The target was a LysM peptidoglycan-binding domain-containing protein from Bacillota.

Target sequence: MEYLIYRVRKGENAEDVARKTGVAARRICALNNCREEQIEEGVRLLIAQAEGREYVVRPFDSLSSVARRFNVSEKHILENNALTSPTLFIGQKLYV

Starting antibody Fv, with the heavy chain (HC) and light chain (LC) each numbered sequentially: VH: EVQLQQSGAELVKPGASVKLSCTASGFTLTDFLIHWVKQRPEKGLEWIGRIDPEDGDTKYDPKFQDKATITADTSSNTAYLQLSSLTSEDTAVYYCAGRQVLNLIYWGQGTTLTVSS VL: DIQMTQSPASLSASVGETVTITCRASGNINENLAWYQQKQGKSPQLLVYNADILADGVPSRFSGSGSGTQYSLKINSLQPEDFGSYYCQHYSGKSYTFGGGTKLEIK

Predicted starting complex, target first:
Amino acid sequence: MEYLIYRVRKGENAEDVARKTGVAARRICALNNCREEQIEEGVRLLIAQAEGREYVVRPFDSLSSVARRFNVSEKHILENNALTSPTLFIGQKLYV
Amino acid sequence: EVQLQQSGAELVKPGASVKLSCTASGFTLTDFLIHWVKQRPEKGLEWIGRIDPEDGDTKYDPKFQDKATITADTSSNTAYLQLSSLTSEDTAVYYCAGRQVLNLIYWGQGTTLTVSS
Amino acid sequence: DIQMTQSPASLSASVGETVTITCRASGNINENLAWYQQKQGKSPQLLVYNADILADGVPSRFSGSGSGTQYSLKINSLQPEDFGSYYCQHYSGKSYTFGGGTKLEIK
Repeated sequence: MEYLIYRVRKGENAEDVARKTGVAARRICALNNCREEQIEEGVRLLIAQAEGREYVVRPFDSLSSVARRFNVSEKHILENNALTSPTLFIGQKLYV
Repeated sequence: EVQLQQSGAELVKPGASVKLSCTASGFTLTDFLIHWVKQRPEKGLEWIGRIDPEDGDTKYDPKFQDKATITADTSSNTAYLQLSSLTSEDTAVYYCAGRQVLNLIYWGQGTTLTVSS
Repeated sequence: DIQMTQSPASLSASVGETVTITCRASGNINENLAWYQQKQGKSPQLLVYNADILADGVPSRFSGSGSGTQYSLKINSLQPEDFGSYYCQHYSGKSYTFGGGTKLEIK
């Protein structure tokens, strides 16, 4: 999980924050112990972004090609998936 | 450690002005909205107003609109409460408090202001 | 503007007793209510928010309840450290309003 503090901007509601951060409004509210209507300009929200999508390794994938495809570093993939080797297997699930 | 450190006690005369300070340590002031709260023993807690230190935006309780001015200086990590035209009704303890979402979680230790002729 | 009426203004109780403090709003506040504890000579500390959610580190003997215009703080099995003052507070994006407070004293 990647965490950030999001300052709610003028005219934004919970849905606007969700779109900008990629995190559902209900999940934002759960983490911050608030209701959607309590999200107003100037509120500081802790946002827990998922650091990746589930991806199933395909033929000819390598750590480098997957990293380029999802615009992340190879180190990110290794750490996020607790991998000790850059070797990928077809059908292996990765969170990228 | 997150702390709000307030300035020391003040003894001032009626008609004067005073500026109280609230300095953040262990965090950046702009990570919070900074509120000011007045407490007289017989009156309990009264909300004065708040500032967003990021852009300087302020809101005040109407009772304090012409009494209080809240400012922030991000370079010194400090928020200020200025009170003007002091009277005996301004004798109180003043607290600063930090808010991220809704609740006043981080409180300063309070500053005692005494207005005496 | 919302006004908060808190009762009782003072309350005497013994260690081990259960007490209830009430707060009434002049209009519906939709559970936008917090409870603060202030021990003698100390700053206020958050106990409960959104009417019934305990702040981190607050003992489970504290509980909040209520809706609409009527709210309560209940303290089960009082401990020596629970004596002090309690304030309810209505909050909105625009303003914050405290109740008049309740002083909880040892009997």

All structures and changes in binding described here were computed, and none was measured at the bench.

The first design, LC Y49F, was predicted to bind better than the starting antibody and became the reference. This framework tyrosine had both packed against and hydrogen-bonded to N33, in a target loop. Phenylalanine kept the packing without the bond, suggesting that the ring was the useful part.

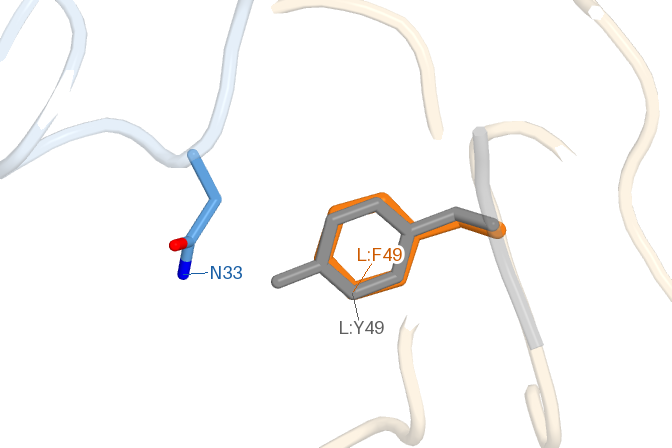
LC Y49F beside target N33, with the old side chain gray, the new one orange and the target blue. Each close-up shows one of several predicted models, with close polar atoms joined by dashes; only those that persist from model to model count as bonds in the text.

LC Y91R, in CDR-L3, weakened the modelled interaction and was dropped. The tyrosine had only grazed target Q38, and arginine found no steady partner. CDR-H3 contacts also rearranged, with HC V101 trading target V43 for L46, so the tyrosine may have helped position that loop.

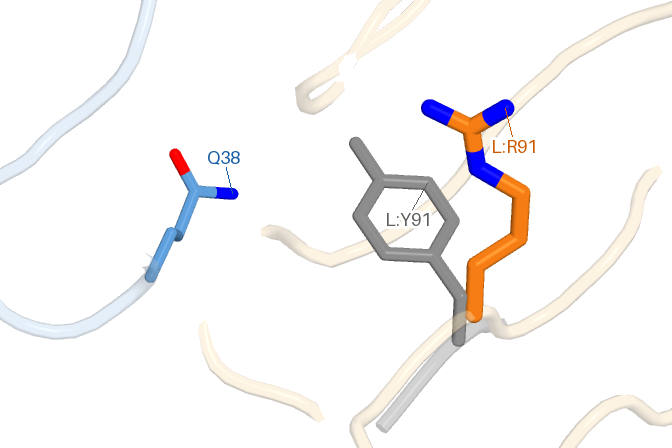
LC Y91R with target Q38.

HC Q100N had a negative predicted effect and was not kept. This CDR-H3 glutamine had packed against R44 on a target strand, and their backbones had been hydrogen-bonded. Asparagine held neither contact, although HC V101 picked up target L45. The shorter side chain probably could not support the backbone pairing.

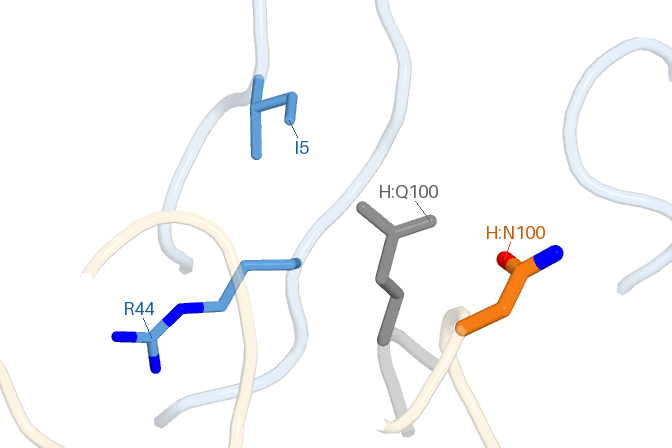
HC Q100N with target I5 and R44.

LC N32D+F49Y was expected to reduce affinity, leaving the reference unchanged. LC N32, in CDR-L1, had hydrogen-bonded to target R35 and Q38, while LC F49 had rested on N33. The variant could not be placed reliably on the target. Aspartate might suit an arginine, but it lacks the amide's hydrogen-bond donor; since F49Y also undid the earlier gain, the two effects could not be separated.

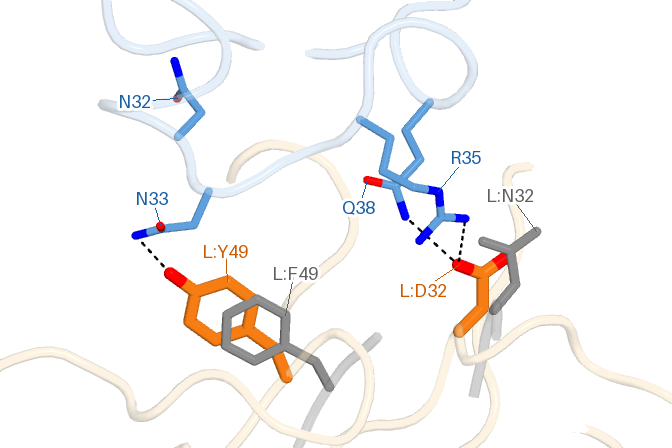
LC N32D+F49Y with target N32, N33, R35 and Q38.

With HC D31M+R99Q, the modelled interaction became much stronger, and this design took over as the reference. In CDR-H1, D31 had packed against target I5, whereas methionine only brushed I5 and R44. In CDR-H3, the faint contact of R99 with target V43 disappeared, and HC V101 lost V43 too. These contacts did not explain the gain. Removing a charge beside hydrophobic I5 or V43 may have helped, but neither mutation was tested alone.

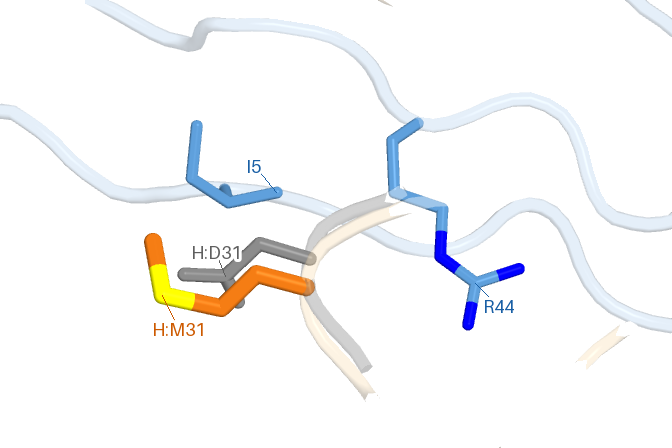
HC D31M with target I5 and R44.

HC L102V was predicted to bind much worse and was discarded. In the reference, this CDR-H3 leucine lay against both Q38 in a target helix and V43 in a strand. Valine reached only Q38, and new contacts from HC V101 to target C34 and L45 did not compensate. Leucine's extra length seemed to matter.

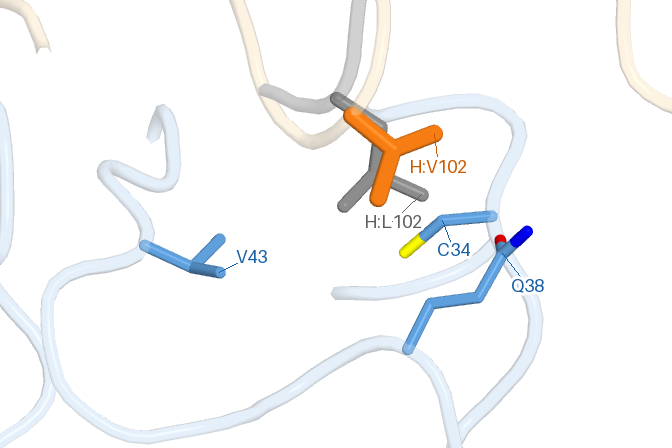
HC L102V with target C34, Q38 and V43.

The predicted effect of HC D52K was strongly negative, so the aspartate stayed. From CDR-H2 it had formed salt bridges with target R7 and R44. Lysine would put a positive charge between those arginines, and the likely repulsion fit the absence of any convincing binding pose.

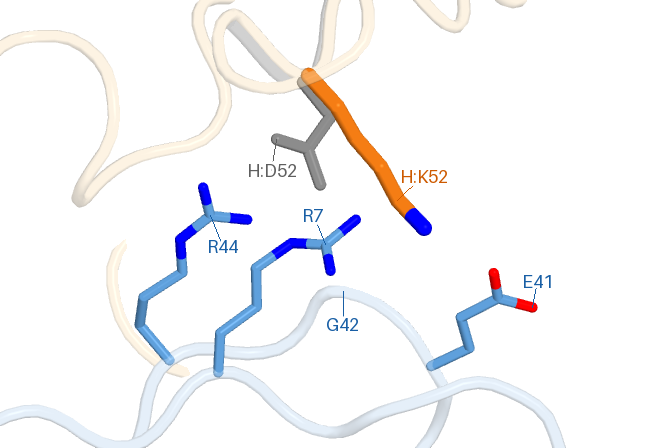
HC D52K, laid onto the reference pose, with target R7, E41, G42 and R44.

HC V101F, in CDR-H3, was expected to reduce affinity sharply and was rejected. Valine had packed against target N32, while phenylalanine lay against C34, Q38, V43 and L45 instead. HC D55 was also no longer close to the like charge of target E41. Both changes looked attractive, so the contacts did not explain the loss, though the ring may have been too bulky for the loop to seat well.

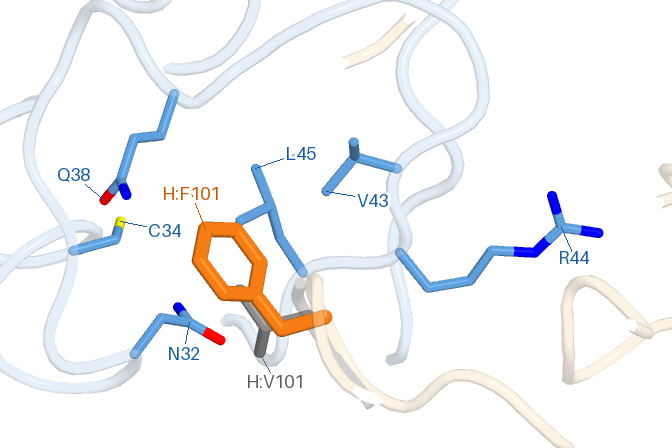
HC V101F with target N32, C34, Q38, V43, R44 and L45.

LC I53K was expected to enhance affinity and was carried forward in the new reference. The CDR-L2 isoleucine had skimmed target N33, and lysine made no lasting contact. No direct interaction accounted for the gain, although a charged side chain may simply suit this peripheral position better than a hydrophobic one.

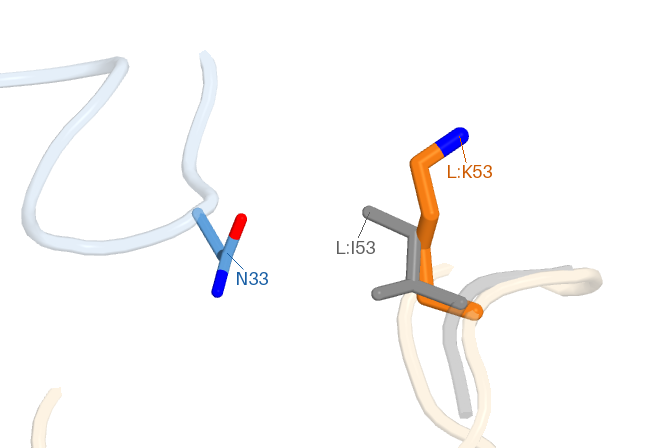
LC I53K with target N33.

HC F32Y+D52N greatly weakened the modelled interaction and was set aside. The antibody took a different pose: CDR-H1 position 32 went from a light touch on target R44 to packing against N33, and position 52 exchanged its salt bridges to R7 and R44 for glancing contacts with Y3 and L31. Losing the negative charge was the likelier cause, given D52K, but the tyrosine could have contributed.

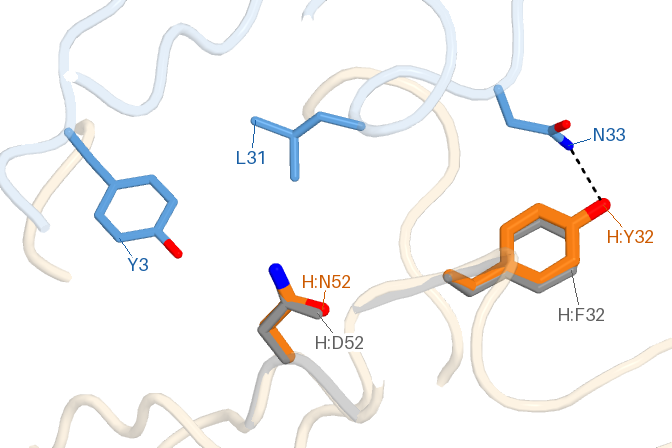
HC F32Y+D52N with target Y3, L31 and N33, the old binder laid onto the new pose.

For LC G93L the prediction was much worse binding, and the reference stood. The CDR-L3 glycine had scarcely met target E40, whereas leucine packed against it. Pressing a hydrophobic group onto a carboxylate may have been costly, or the loop may have needed glycine's backbone freedom.

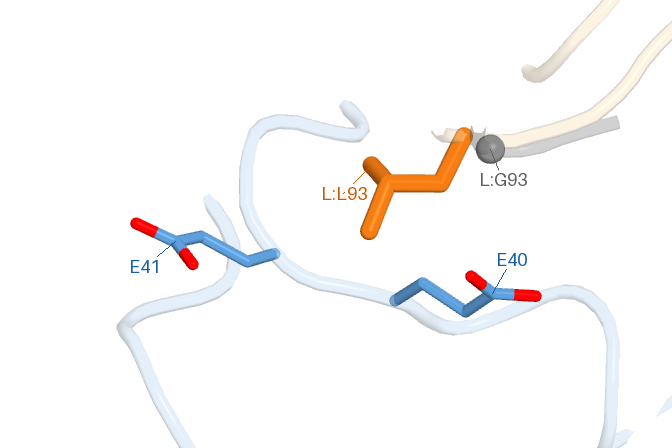
LC G93L with target E40 and E41.

HC D52L also had a large negative predicted effect and was not retained. The salt bridges to target R7 and R44 vanished and the pose shifted, leaving leucine loosely near Y3 and L31. Since this mutation was neutral and made alone, it suggested that the site needed a carboxylate, beyond merely avoiding positive charge.

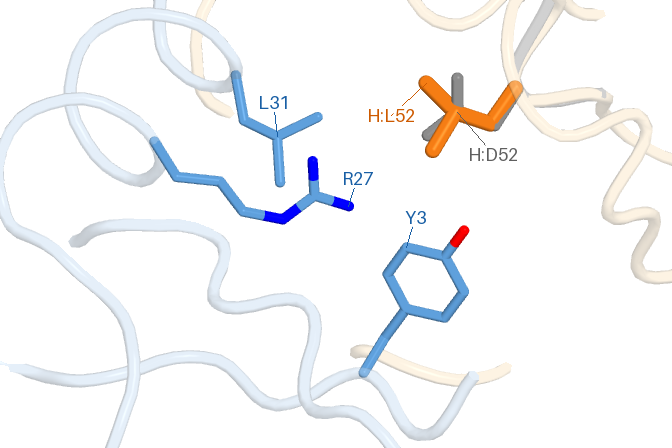
HC D52L with target Y3, R27 and L31, the old binder laid onto the new pose.

HC L33S+LC N50F was predicted to bind far worse and was dropped. In CDR-H1, serine replaced leucine's marginal contacts at target G42 and R44 with a hydrogen bond to R44. In CDR-L2, phenylalanine gave up asparagine's hydrogen bonds to target Q38 and the N33 backbone, and packed against R35, which lost its bond to LC N32. New salt bridges from HC E54 to target R7 and LC E31 to target R35 did not rescue the design. The broken light-chain network was a plausible cause, though neither mutation was isolated.

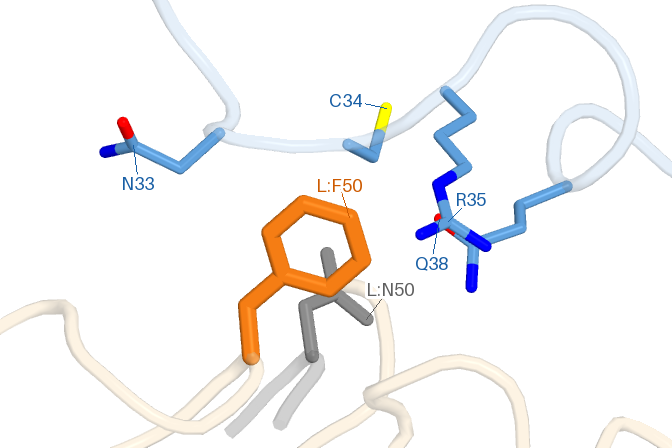
LC N50F with target N33, C34, R35 and Q38.

The modelled interaction grew weaker with LC F49T, so phenylalanine remained. Threonine hardly reached target N33, where the ring had packed. HC V101 and L102 gained contact with target C34, and HC V101 paired its backbone with that of R44, without making up the difference. Together with Y49F, this pointed to a preference for a large nonpolar ring.

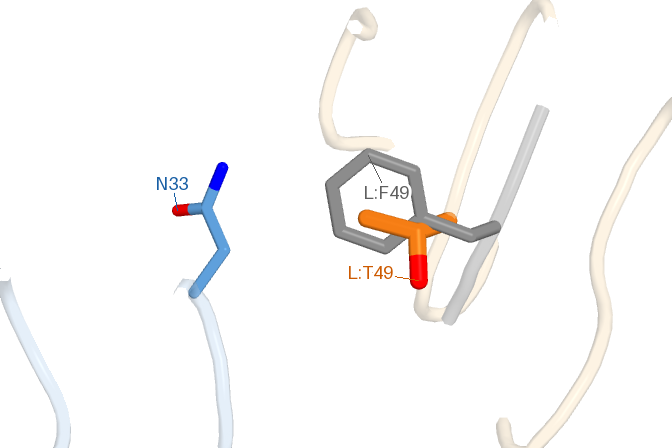
LC F49T with target N33.

HC L33M left predicted binding about the same and was not adopted. Leucine had sat loosely by target G42 and R44, and methionine packed against G42. Either hydrophobic side chain apparently fit, with no clear reward for the closer contact.

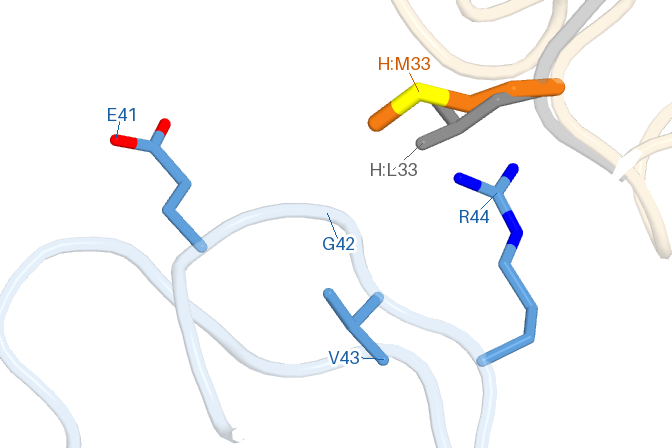
HC L33M with target E41, G42, V43 and R44.

The predicted effect of HC F32H was neutral, and the reference was kept. Both rings made only a fleeting contact with target R44, which probably explained why the added polarity mattered little.

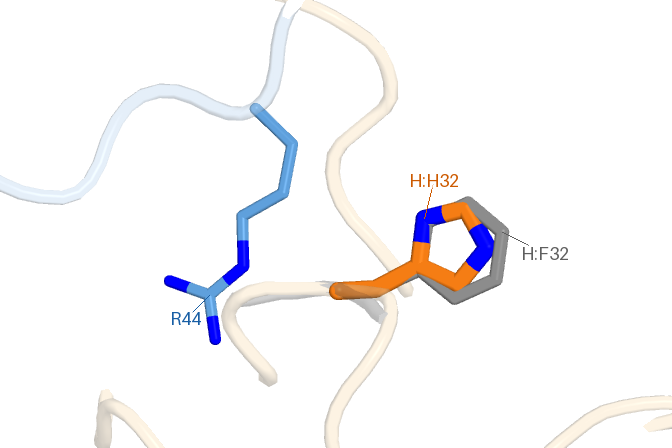
HC F32H with target R44.

The best design overall carried HC D31M+R99Q and LC Y49F+I53K. It was predicted to bind far better than the starting antibody, with moderate confidence in the modelled interface.

Final sequence: VH: EVQLQQSGAELVKPGASVKLSCTASGFTLTMFLIHWVKQRPEKGLEWIGRIDPEDGDTKYDPKFQDKATITADTSSNTAYLQLSSLTSEDTAVYYCAGQQVLNLIYWGQGTTLTVSS VL: DIQMTQSPASLSASVGETVTITCRASGNINENLAWYQQKQGKSPQLLVFNADKLADGVPSRFSGSGSGTQYSLKINSLQPEDFGSYYCQHYSGKSYTFGGGTKLEIK

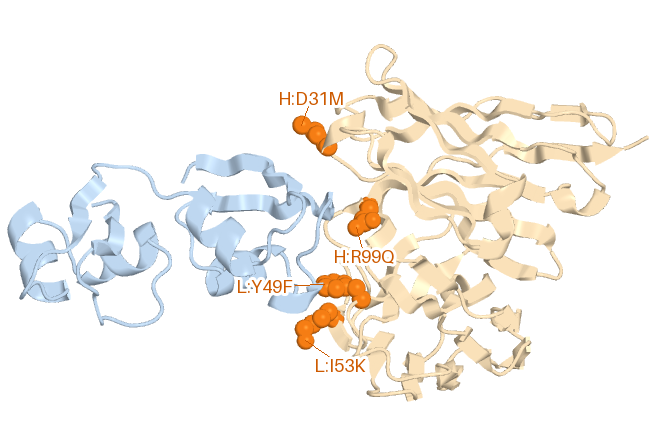
The final complex, with the target pale blue, the binder pale orange and the side chains that differ from the start as orange spheres.

Above all, the predictions favored an aspartate at HC 52 to bridge target R7 and R44, with HC E54 and D55 also meeting R7 and the HC T30 backbone bonding to R44. In CDR-H3 they favored glutamine at 100, a compact valine at 101 against target N32, and leucine at 102 against Q38. Around target N33, R35 and Q38, the best model kept hydrogen bonds from the LC N30 backbone and the amides of LC N32 and N50, although those asparagines were only changed in paired mutations. Phenylalanine was preferred at LC 49, against N33.

Away from the close contacts, the predictions favored lysine at LC 53 and the HC M31 and Q99 pair, while HC 32 and 33 tolerated the conservative changes tried alone. They argued against removing the charge at HC 52, shortening HC 100, HC 102 or LC 49, adding bulk at HC 101 or LC 93, and placing arginine at LC 91. Extra contacts were a poor guide on this target, as several designs gained them and were still predicted to bind worse.